Student: The target is a SigE family RNA polymerase sigma factor from Micromonospora.

Target sequence: MADEDFVEFAQAAAGRLRDAAFLMCRDWHLAQDLTQTTLAKVYANWRRVRRADDPHAYARKILLRCMIDQQRRRSSRELAMSAPPDRGEEHPAELRMTLLDAVATLPLRERAIIVLRYWDDLSVEATAEVVGVSTAVVKSQSMRSLSRLRELLGESRSELFAEERH

Starting minibinder: MRRRLSARERRRAIRRLAREAYELEAARLMQALRDSGDDSDESRRAVRRYLRRKRRFIERLLEAII

Computed backbone of the complex, before any changes:
């Protein structure tokens, strides 16, 4: 039955979708809500999704769109304010910066590319399809993001970059 | 010999740092579950699975940076 096929898909996909959402938004309950919303939208289109070449890629596209919409709604509520909502927890001057703290400083699209490439192990081509940009943009933004992450970590975690270069 | 880390020593440092980040986040997530009242066995298991996979993710990302 089509409903049994969807339940099997959802059970296989839910954990990975939630984890990817959490890596991008850093809010466990929001990540669960975004995952539920994503799966509801997959179900609403299940006949088409089940026949797609990659139903998981379809679900990832929907998740990313839901996250962009969520970010837009938060920004609208805070337009009377001057700062992004998730920046208030960053303390780079007094605390050792973790890799995850550094990833959180990236804009949402760059965060998504890093998560898709390194959490989901997607190719550059598959990542480009999910994000809706060219492979050239995926490559250039990946390189920029990795360089920025390296710089941030090198400032606070010099033992990782103990090279004698001046 | 202590002035410069070999590739092997660098990888060992990366794994140690990834474990430290994992343990710190585990404490934060479990505290957040308790604070929200969503401290069920299912929620704790889901968080542990996420943290296990995340350790591998951190290692891969650090390998790409360094």
């Amino acid at each position: 039955m089509a409903d049994e096929d969807f339940v099997e898909f959802a059970q296989a996909a839910a954990g990975r979708l939630r984890d990817a959402a959490f890596l991008m938004c850093r809010d466990w309950h929001l990540a669960q809500d975004l995952t539920q919303t994503t799966l509801a939208k997959v179900y609403a289109n299940w006949r088409r999704v089940r026949r797609a070449d990659d139903p998981h890629a379809y679900a990832r596209k929907i998740l990313l769109r839901c996250m962009i919409d969520q970010q837009r709604r938060r920004s609208s509520r805070e337009l009377a304010m001057s700062a992004p909502p998730d920046r208030g927890e960053e303390h780079p001057a007094e605390l050792r910066m973790t890799l995850l703290d550094a990833v959180a400083t990236l804009p949402l699209r760059e965060r998504a590319i890093i998560v898709l490439r390194y959490w989901d192990d997607l190719s550059v081509e598959a990542t480009a399809e999910v994000v809706g940009v060219s492979t050239a943009v995926v490559k250039s933004q990946s390189m920029r993001s990795l360089s920025r992450l390296r710089e941030l970590l090198g400032e606070s975690r010099s033992e990782l970059f103990a090279e004698e270069r001046h | 010999m202590r002035r410069r880390l070999s590739a092997r020593e660098r990888r060992r440092a990366i794994r140690r740092l990834a474990r430290e980040a994992y343990e710190l986040e585990a404490a934060r997530l479990m505290q957040a579950l308790r604070d929200s009242g969503d401290d069920s066995d299912e929620s704790r298991r889901a968080v542990r699975r996420y943290l296990r996979r995340k350790r591998r993710f951190i290692e891969r990302l650090l390998e790409a940076i360094i």

All structures and outcomes here are computed predictions, with no measurement behind them.

What does E25F+Y50H do to the binder?

Tutor: It is computed to be unfavorable. The binder's Tyr50, in helix 2, lies against target Asp19, Phe22 and Trp119, while Glu25, in helix 1, grazes target Leu100. Histidine may cover that aromatic patch less well, but the mutant cannot be placed reliably, and either substitution could be responsible.

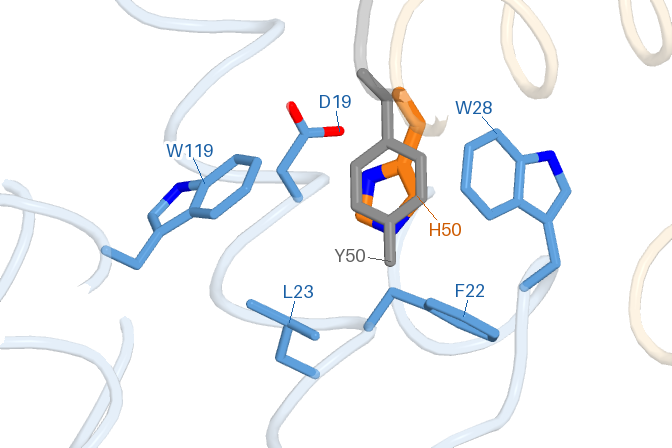
Y50H is shown near target Phe22 and Trp119, with the old side chain gray, the new one orange and target residues blue. These views use one predicted model apiece and draw its polar contacts as dashes; a bond that most other predictions lack is treated as absent in the text.

Student: What about L62Y+I65K?

Tutor: This too is computed to be unfavorable against the start. Near the binder's C-terminus, Leu62 touches target Leu99, and Ile65 meets target Leu149 and Arg150. No dependable pose emerges, though a lysine would plausibly be unwelcome beside a leucine and another positive charge.

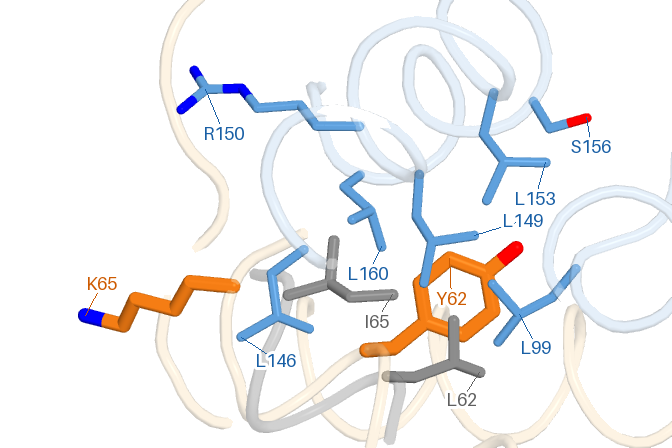
I65K and L62Y are shown with target Leu99, Leu149 and Arg150.

Student: And E20I+L29F?

Tutor: The pair comes out as unfavorable. Neither helix 1 residue has a steady target contact in the start, and the mutant's placement is uncertain, so the contacts offer no explanation.

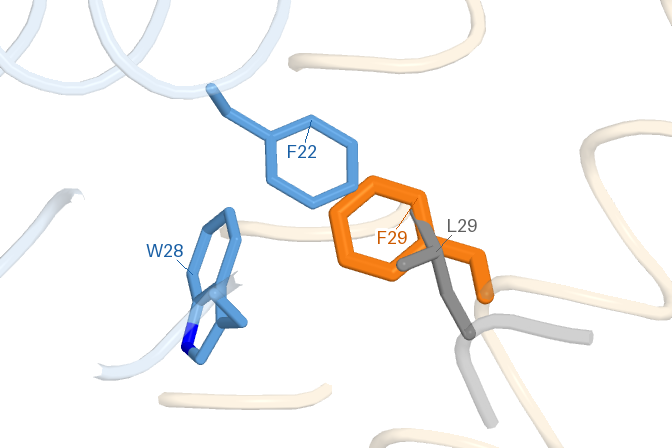
L29F is shown beside target Phe22 and Trp28.

Student: How does L33Y+R53D fare?

Tutor: It is computed to be about neutral, so the start remains the running best. Tyr33 reaches from helix 1 to target Trp28, which the leucine does not steadily touch. In helix 2, Asp53 keeps contact with target Trp119, giving up both the arginine's hydrogen bond to that backbone and its closeness to positively charged target Arg16. Gains and losses may cancel.

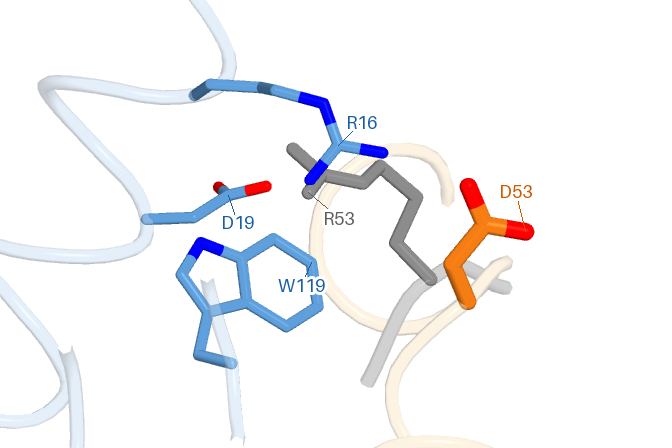
R53D is shown with target Arg16, Asp19 and Trp119.

Student: What happens with L24M+I65M?

Tutor: The prediction is essentially unchanged. Binder position 24 has no steady contact either way. In a shifted pose, Met65 keeps the isoleucine's partners and adds target Leu99, Leu146 and a backbone hydrogen bond to target Arg150. Extra contacts alone need not improve a design.

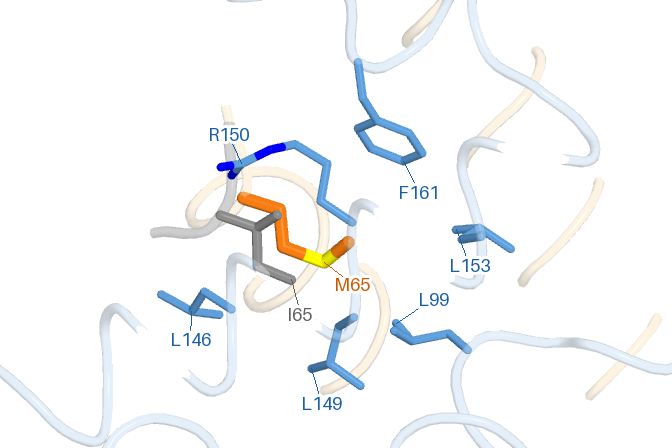
I65M is shown among target Leu99, Leu146, Leu149 and Arg150.

Student: What about R53D+I58V?

Tutor: This is computed to be favorable and becomes the running best. The binder's Asp53 again escapes repulsion from target Arg16, though it sits near negatively charged target Asp19. The smaller Val58 keeps target Leu100 but lets go of Leu99, and binder Glu20 gains a salt bridge to target Arg157. Since R53D is neutral alongside L33Y, valine may matter, but neither substitution appears alone.

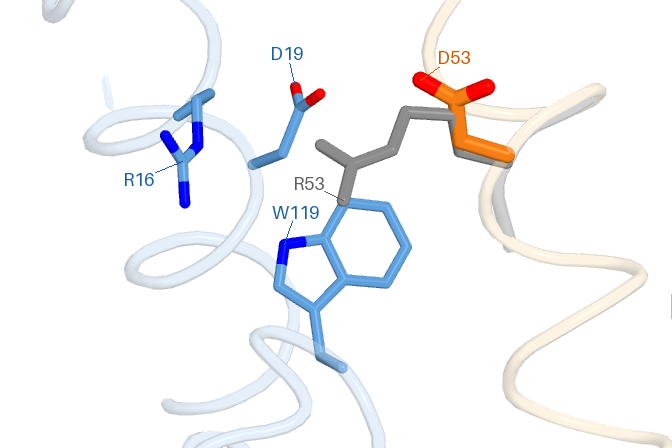
R53D is shown amid target Arg16, Asp19 and Trp119.

Student: And R28Y+R60K+L61Q on that design?

Tutor: It is computed to be strongly unfavorable, with no trustworthy pose. In the running best, binder Arg28 and Arg60 form salt bridges with target Asp101 and Asp121 respectively. The binder's Leu61 nestles among target Leu99, Ile114, Tyr118 and Leu149. A polar glutamine in that hydrophobic patch is a likely cost, as is losing the charge at 28.

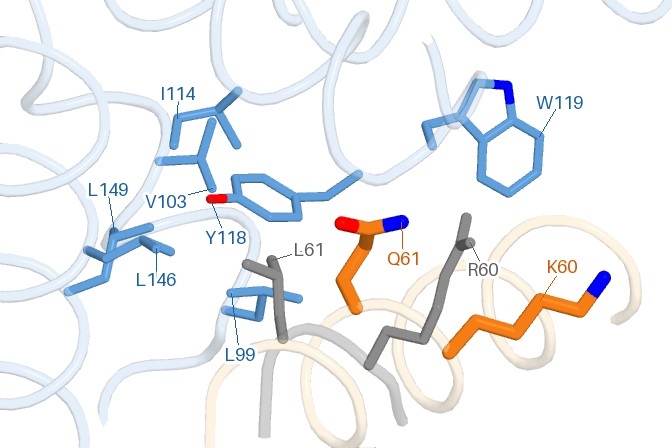
L61Q and R60K are shown with target Leu99, Ile114 and Tyr118.

Student: What does L33I+F57H do?

Tutor: The computed effect is unfavorable. Binder position 33 only brushes target Trp28 in either form. The binder's Phe57 spans target Leu23, Leu100, Ile114, Tyr118 and Trp119, whereas histidine retains only Trp119. This greasy pocket probably suits a polar ring poorly.

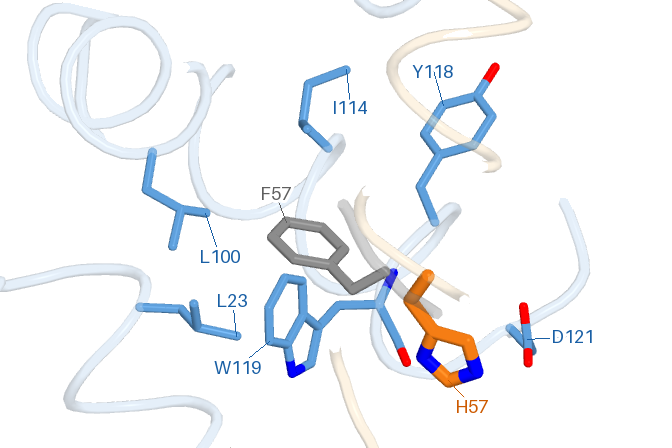
F57H is shown with target Leu23, Leu100, Ile114, Tyr118 and Trp119.

Student: How about L24R+D53R?

Tutor: That is computed to be unfavorable. Binder position 24 loses its light touch on target Thr98. The restored Arg53 hydrogen-bonds to the backbone of target Trp119 and pairs with target Asp120, but is again close to target Arg16. The pose shifts, and binder Glu20 loses its salt bridge. Repulsion may contribute, though the two substitutions cannot be separated.

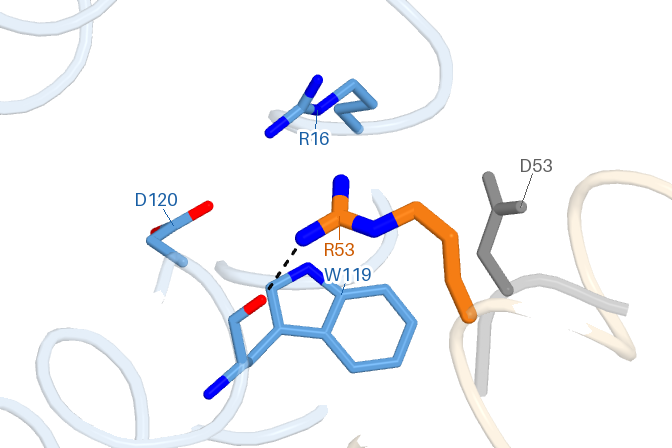
D53R is shown with target Arg16, Trp119 and Asp120.

Student: And K54M+F57V?

Tutor: This mutant is computed to be strongly favorable and is the new running best. In helix 2, Met54 keeps the lysine's contact with target Leu100 and adds Trp119. Val57 holds only target Tyr118 and Trp119 from the phenylalanine's pocket. Removing a charge beside hydrophobic residues may outweigh that lost reach, but the credit belongs to the pair.

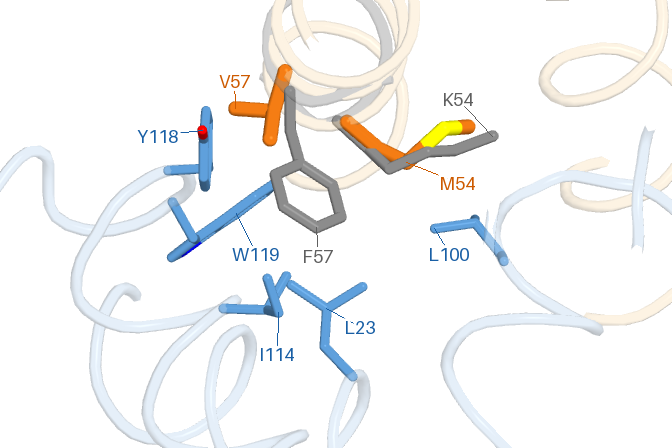
F57V and K54M are shown with target Leu100, Tyr118 and Trp119.

Student: What about E9Q+A13E+R60K?

Tutor: It makes little computed difference and is not kept. Binder position 9 stays off the target, and Glu13 picks up target Leu160. Lys60 loses the arginine's hydrogen bond to the backbone of target Tyr118, yet still leans on that residue and pairs with target Asp121. Either positive side chain seems acceptable.

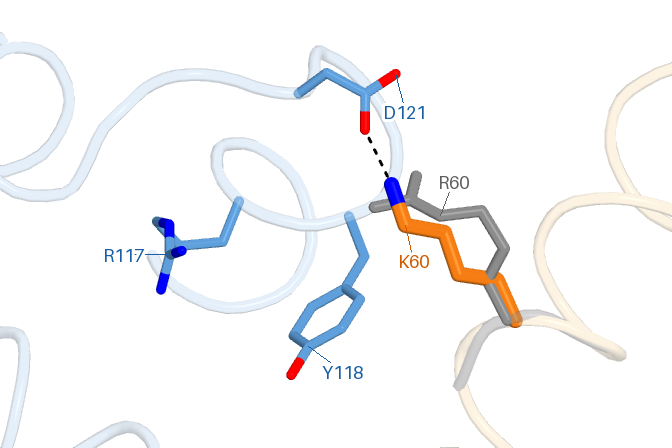
R60K is shown with target Arg117, Tyr118 and Asp121.

Student: How does E9Y+R28H+I65D do?

Tutor: It is computed to be strongly unfavorable, and the pose moves. Binder position 9 still has no steady partner, His28 lacks the salt bridge to target Asp101, and Asp65 abandons target Leu149 and Arg150. Despite that nearby arginine, the site seems to prefer a nonpolar side chain to a carboxylate.

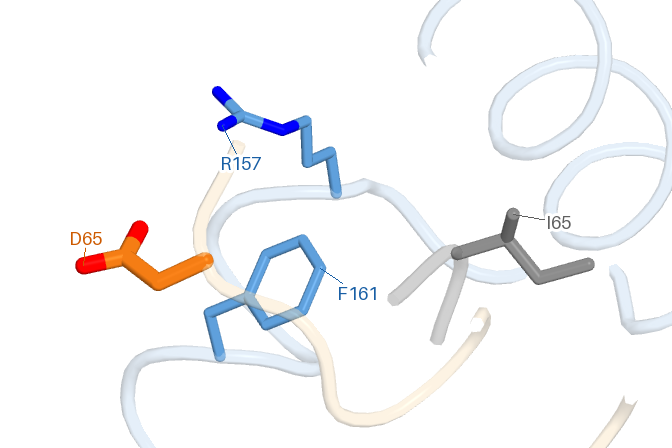
I65D is shown with target Arg157 and Phe161, the old binder laid onto the new pose.

Student: And E9L+L33H?

Tutor: The prediction is unfavorable. Binder position 9 remains out of contact, and His33 loses the leucine's glancing contact with target Trp28 and His29. Such small changes do not clearly explain the result.

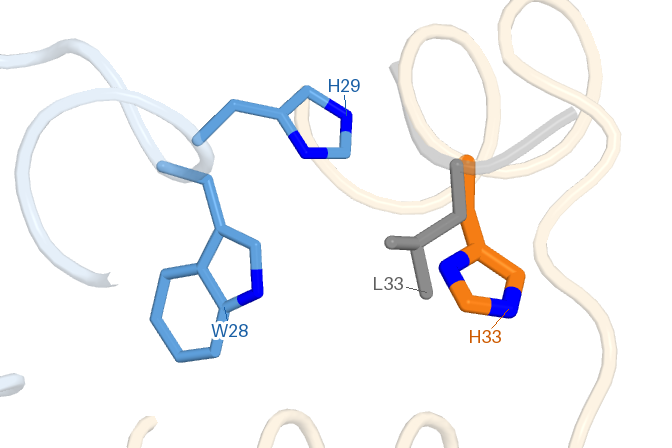
L33H is shown near target Trp28 and His29.

Student: What does L33W+V58I give?

Tutor: A strongly unfavorable computed change. The binder's bulky Trp33 finds no steady partner, and Ile58 only skims target Leu99 and Leu100, where valine sits snugly in the running best. Binder Ser36 also loses its hydrogen bond to target His29. The larger side chains may disturb how the helices settle.

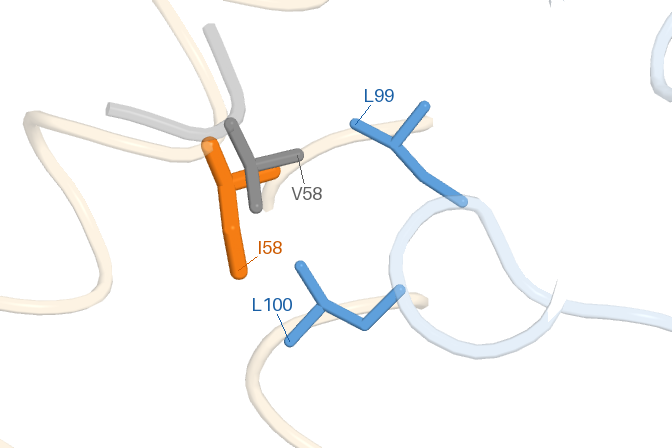
V58I is shown with target Leu99 and Leu100.

Student: What about A13P+E20D+R28I?

Tutor: These helix 1 substitutions are computed to be very unfavorable. Pro13 touches target Phe161, but proline tends to break helices. Position 20 has no steady contact before or after. Ile28 forfeits the salt bridge to target Asp101, which may matter more than escaping the like charge of target Arg26.

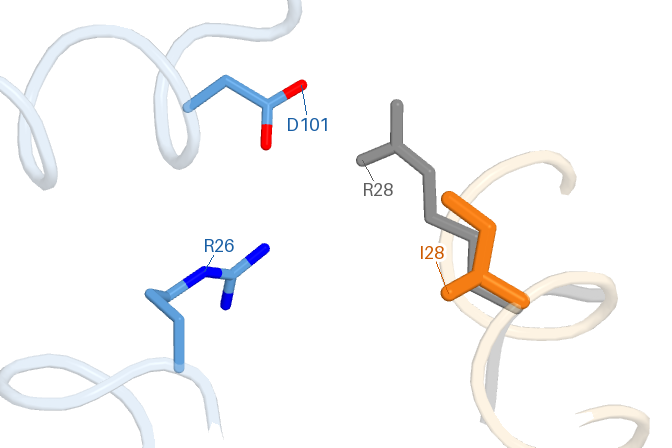
R28I is shown with target Arg26 and Asp101.

Student: And L29A+I65L?

Tutor: Again the computed effect is strongly unfavorable. In the running best, binder Leu29 rests against target Phe22 and Trp28, and alanine reaches neither. Contacts from binder Ser36 and Asp38 to target His29 also vanish. Leu65 keeps the isoleucine's partners and adds target Leu99 and Leu146, so the truncation at 29 is the likelier cause.

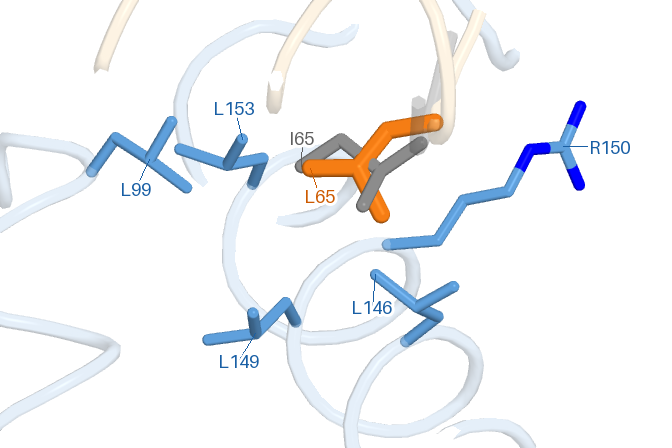
I65L is shown with target Leu99, Leu146, Leu149 and Arg150.

Student: How does E25I+A46W fare?

Tutor: It is computed to be markedly unfavorable, and its placement is unresolved. The binder's Glu25 lies against target Phe22 and forms a salt bridge with target Arg26, which isoleucine cannot do. Ala46, in helix 2, just grazes target Arg18 and Trp28, so tryptophan may not fit there.

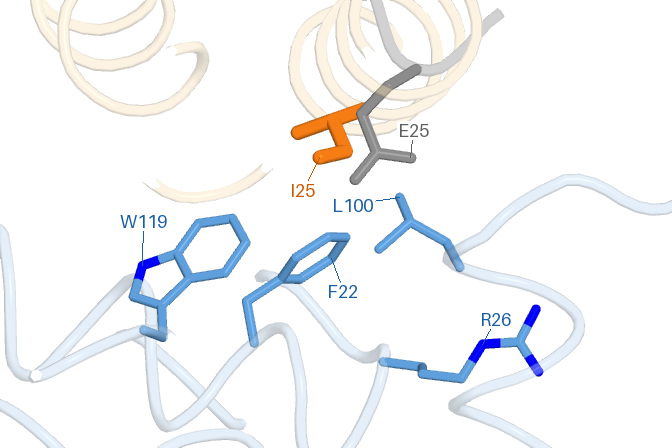
E25I is shown with target Phe22, Arg26 and Leu100.

Student: What about L17K+E25G+L29Q?

Tutor: This is also strongly unfavorable in the prediction, with no reliable pose. It replaces the helix 1 side chains that meet target Leu160, Arg26, Phe22 and Trp28. Making both leucines polar probably costs hydrophobic contact, while glycine removes the negative charge and may loosen the helix.

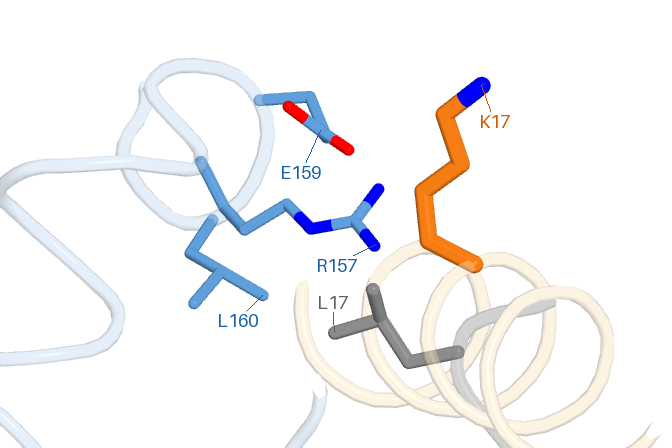
L17K is shown near target Arg157, Glu159 and Leu160, the mutant laid onto the earlier design's pose.

Student: And M54A+V57F+A64L?

Tutor: It is computed to be favorable and becomes the running best. The binder's Ala54 only brushes target Leu100 and Trp119, but Phe57 regains target Leu23, Leu100 and Ile114. Leu64 presents more hydrophobic surface than alanine to the same partners, target Tyr118 and Leu146. A small residue at 54 may leave room for the ring one helical turn away, although no substitution is isolated.

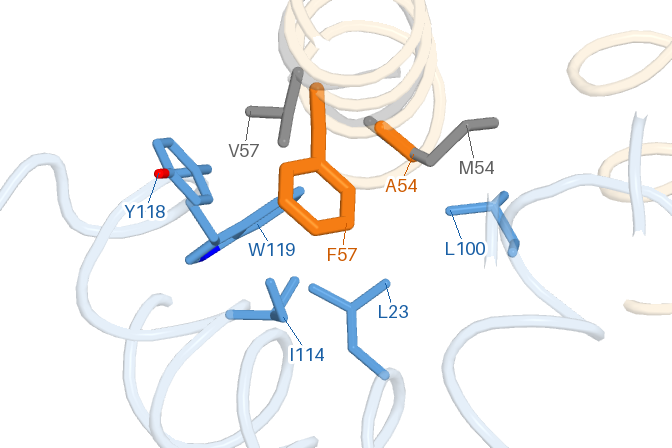
V57F and M54A are shown with target Leu23, Leu100, Ile114, Tyr118 and Trp119.

Student: Which design is best overall?

Tutor: That one, which carries R53D+K54A+I58V+A64L relative to the start. It is computed to be far more favorable, with a confidently predicted interface.

Final sequence: MRRRLSARERRRAIRRLAREAYELEAARLMQALRDSGDDSDESRRAVRRYLRDARRFVERLLELII

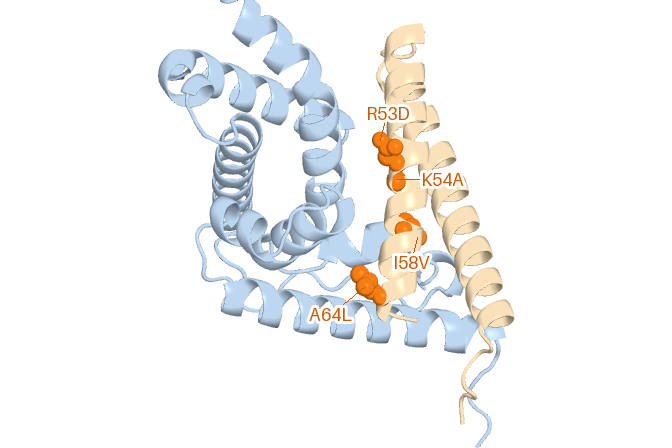
The final complex is shown with the target pale blue, the binder pale orange and side chains that differ from the start as orange spheres.

Student: What does this target want from a binder?

Tutor: The predictions favor a hydrophobic face on helix 2. Binder Tyr50 covers target Phe22 and Trp119, while Phe57, Val58 and Leu61 fill the patch around target Leu99, Leu100, Ile114 and Tyr118. Binder Leu64 and Ile65 extend this toward target Leu146 and Leu149. Positions 54 and 57 do well as a nonpolar pair, methionine with valine or alanine with phenylalanine. On helix 1, Leu29 appears valuable against target Phe22 and Trp28.

Around that core, the favored designs pair binder Glu25 with target Arg26, binder Arg28 with target Asp101, and a positive residue at 60 with target Asp121. They also have aspartate rather than arginine at 53, near target Arg16.

Mutants with histidine at 50 or 57, polar or charged residues at 61 or 65, a small or polar residue at 29, or helix breakers in helix 1 are all disfavored. Because the substitutions come in groups, each single-position preference remains an inference.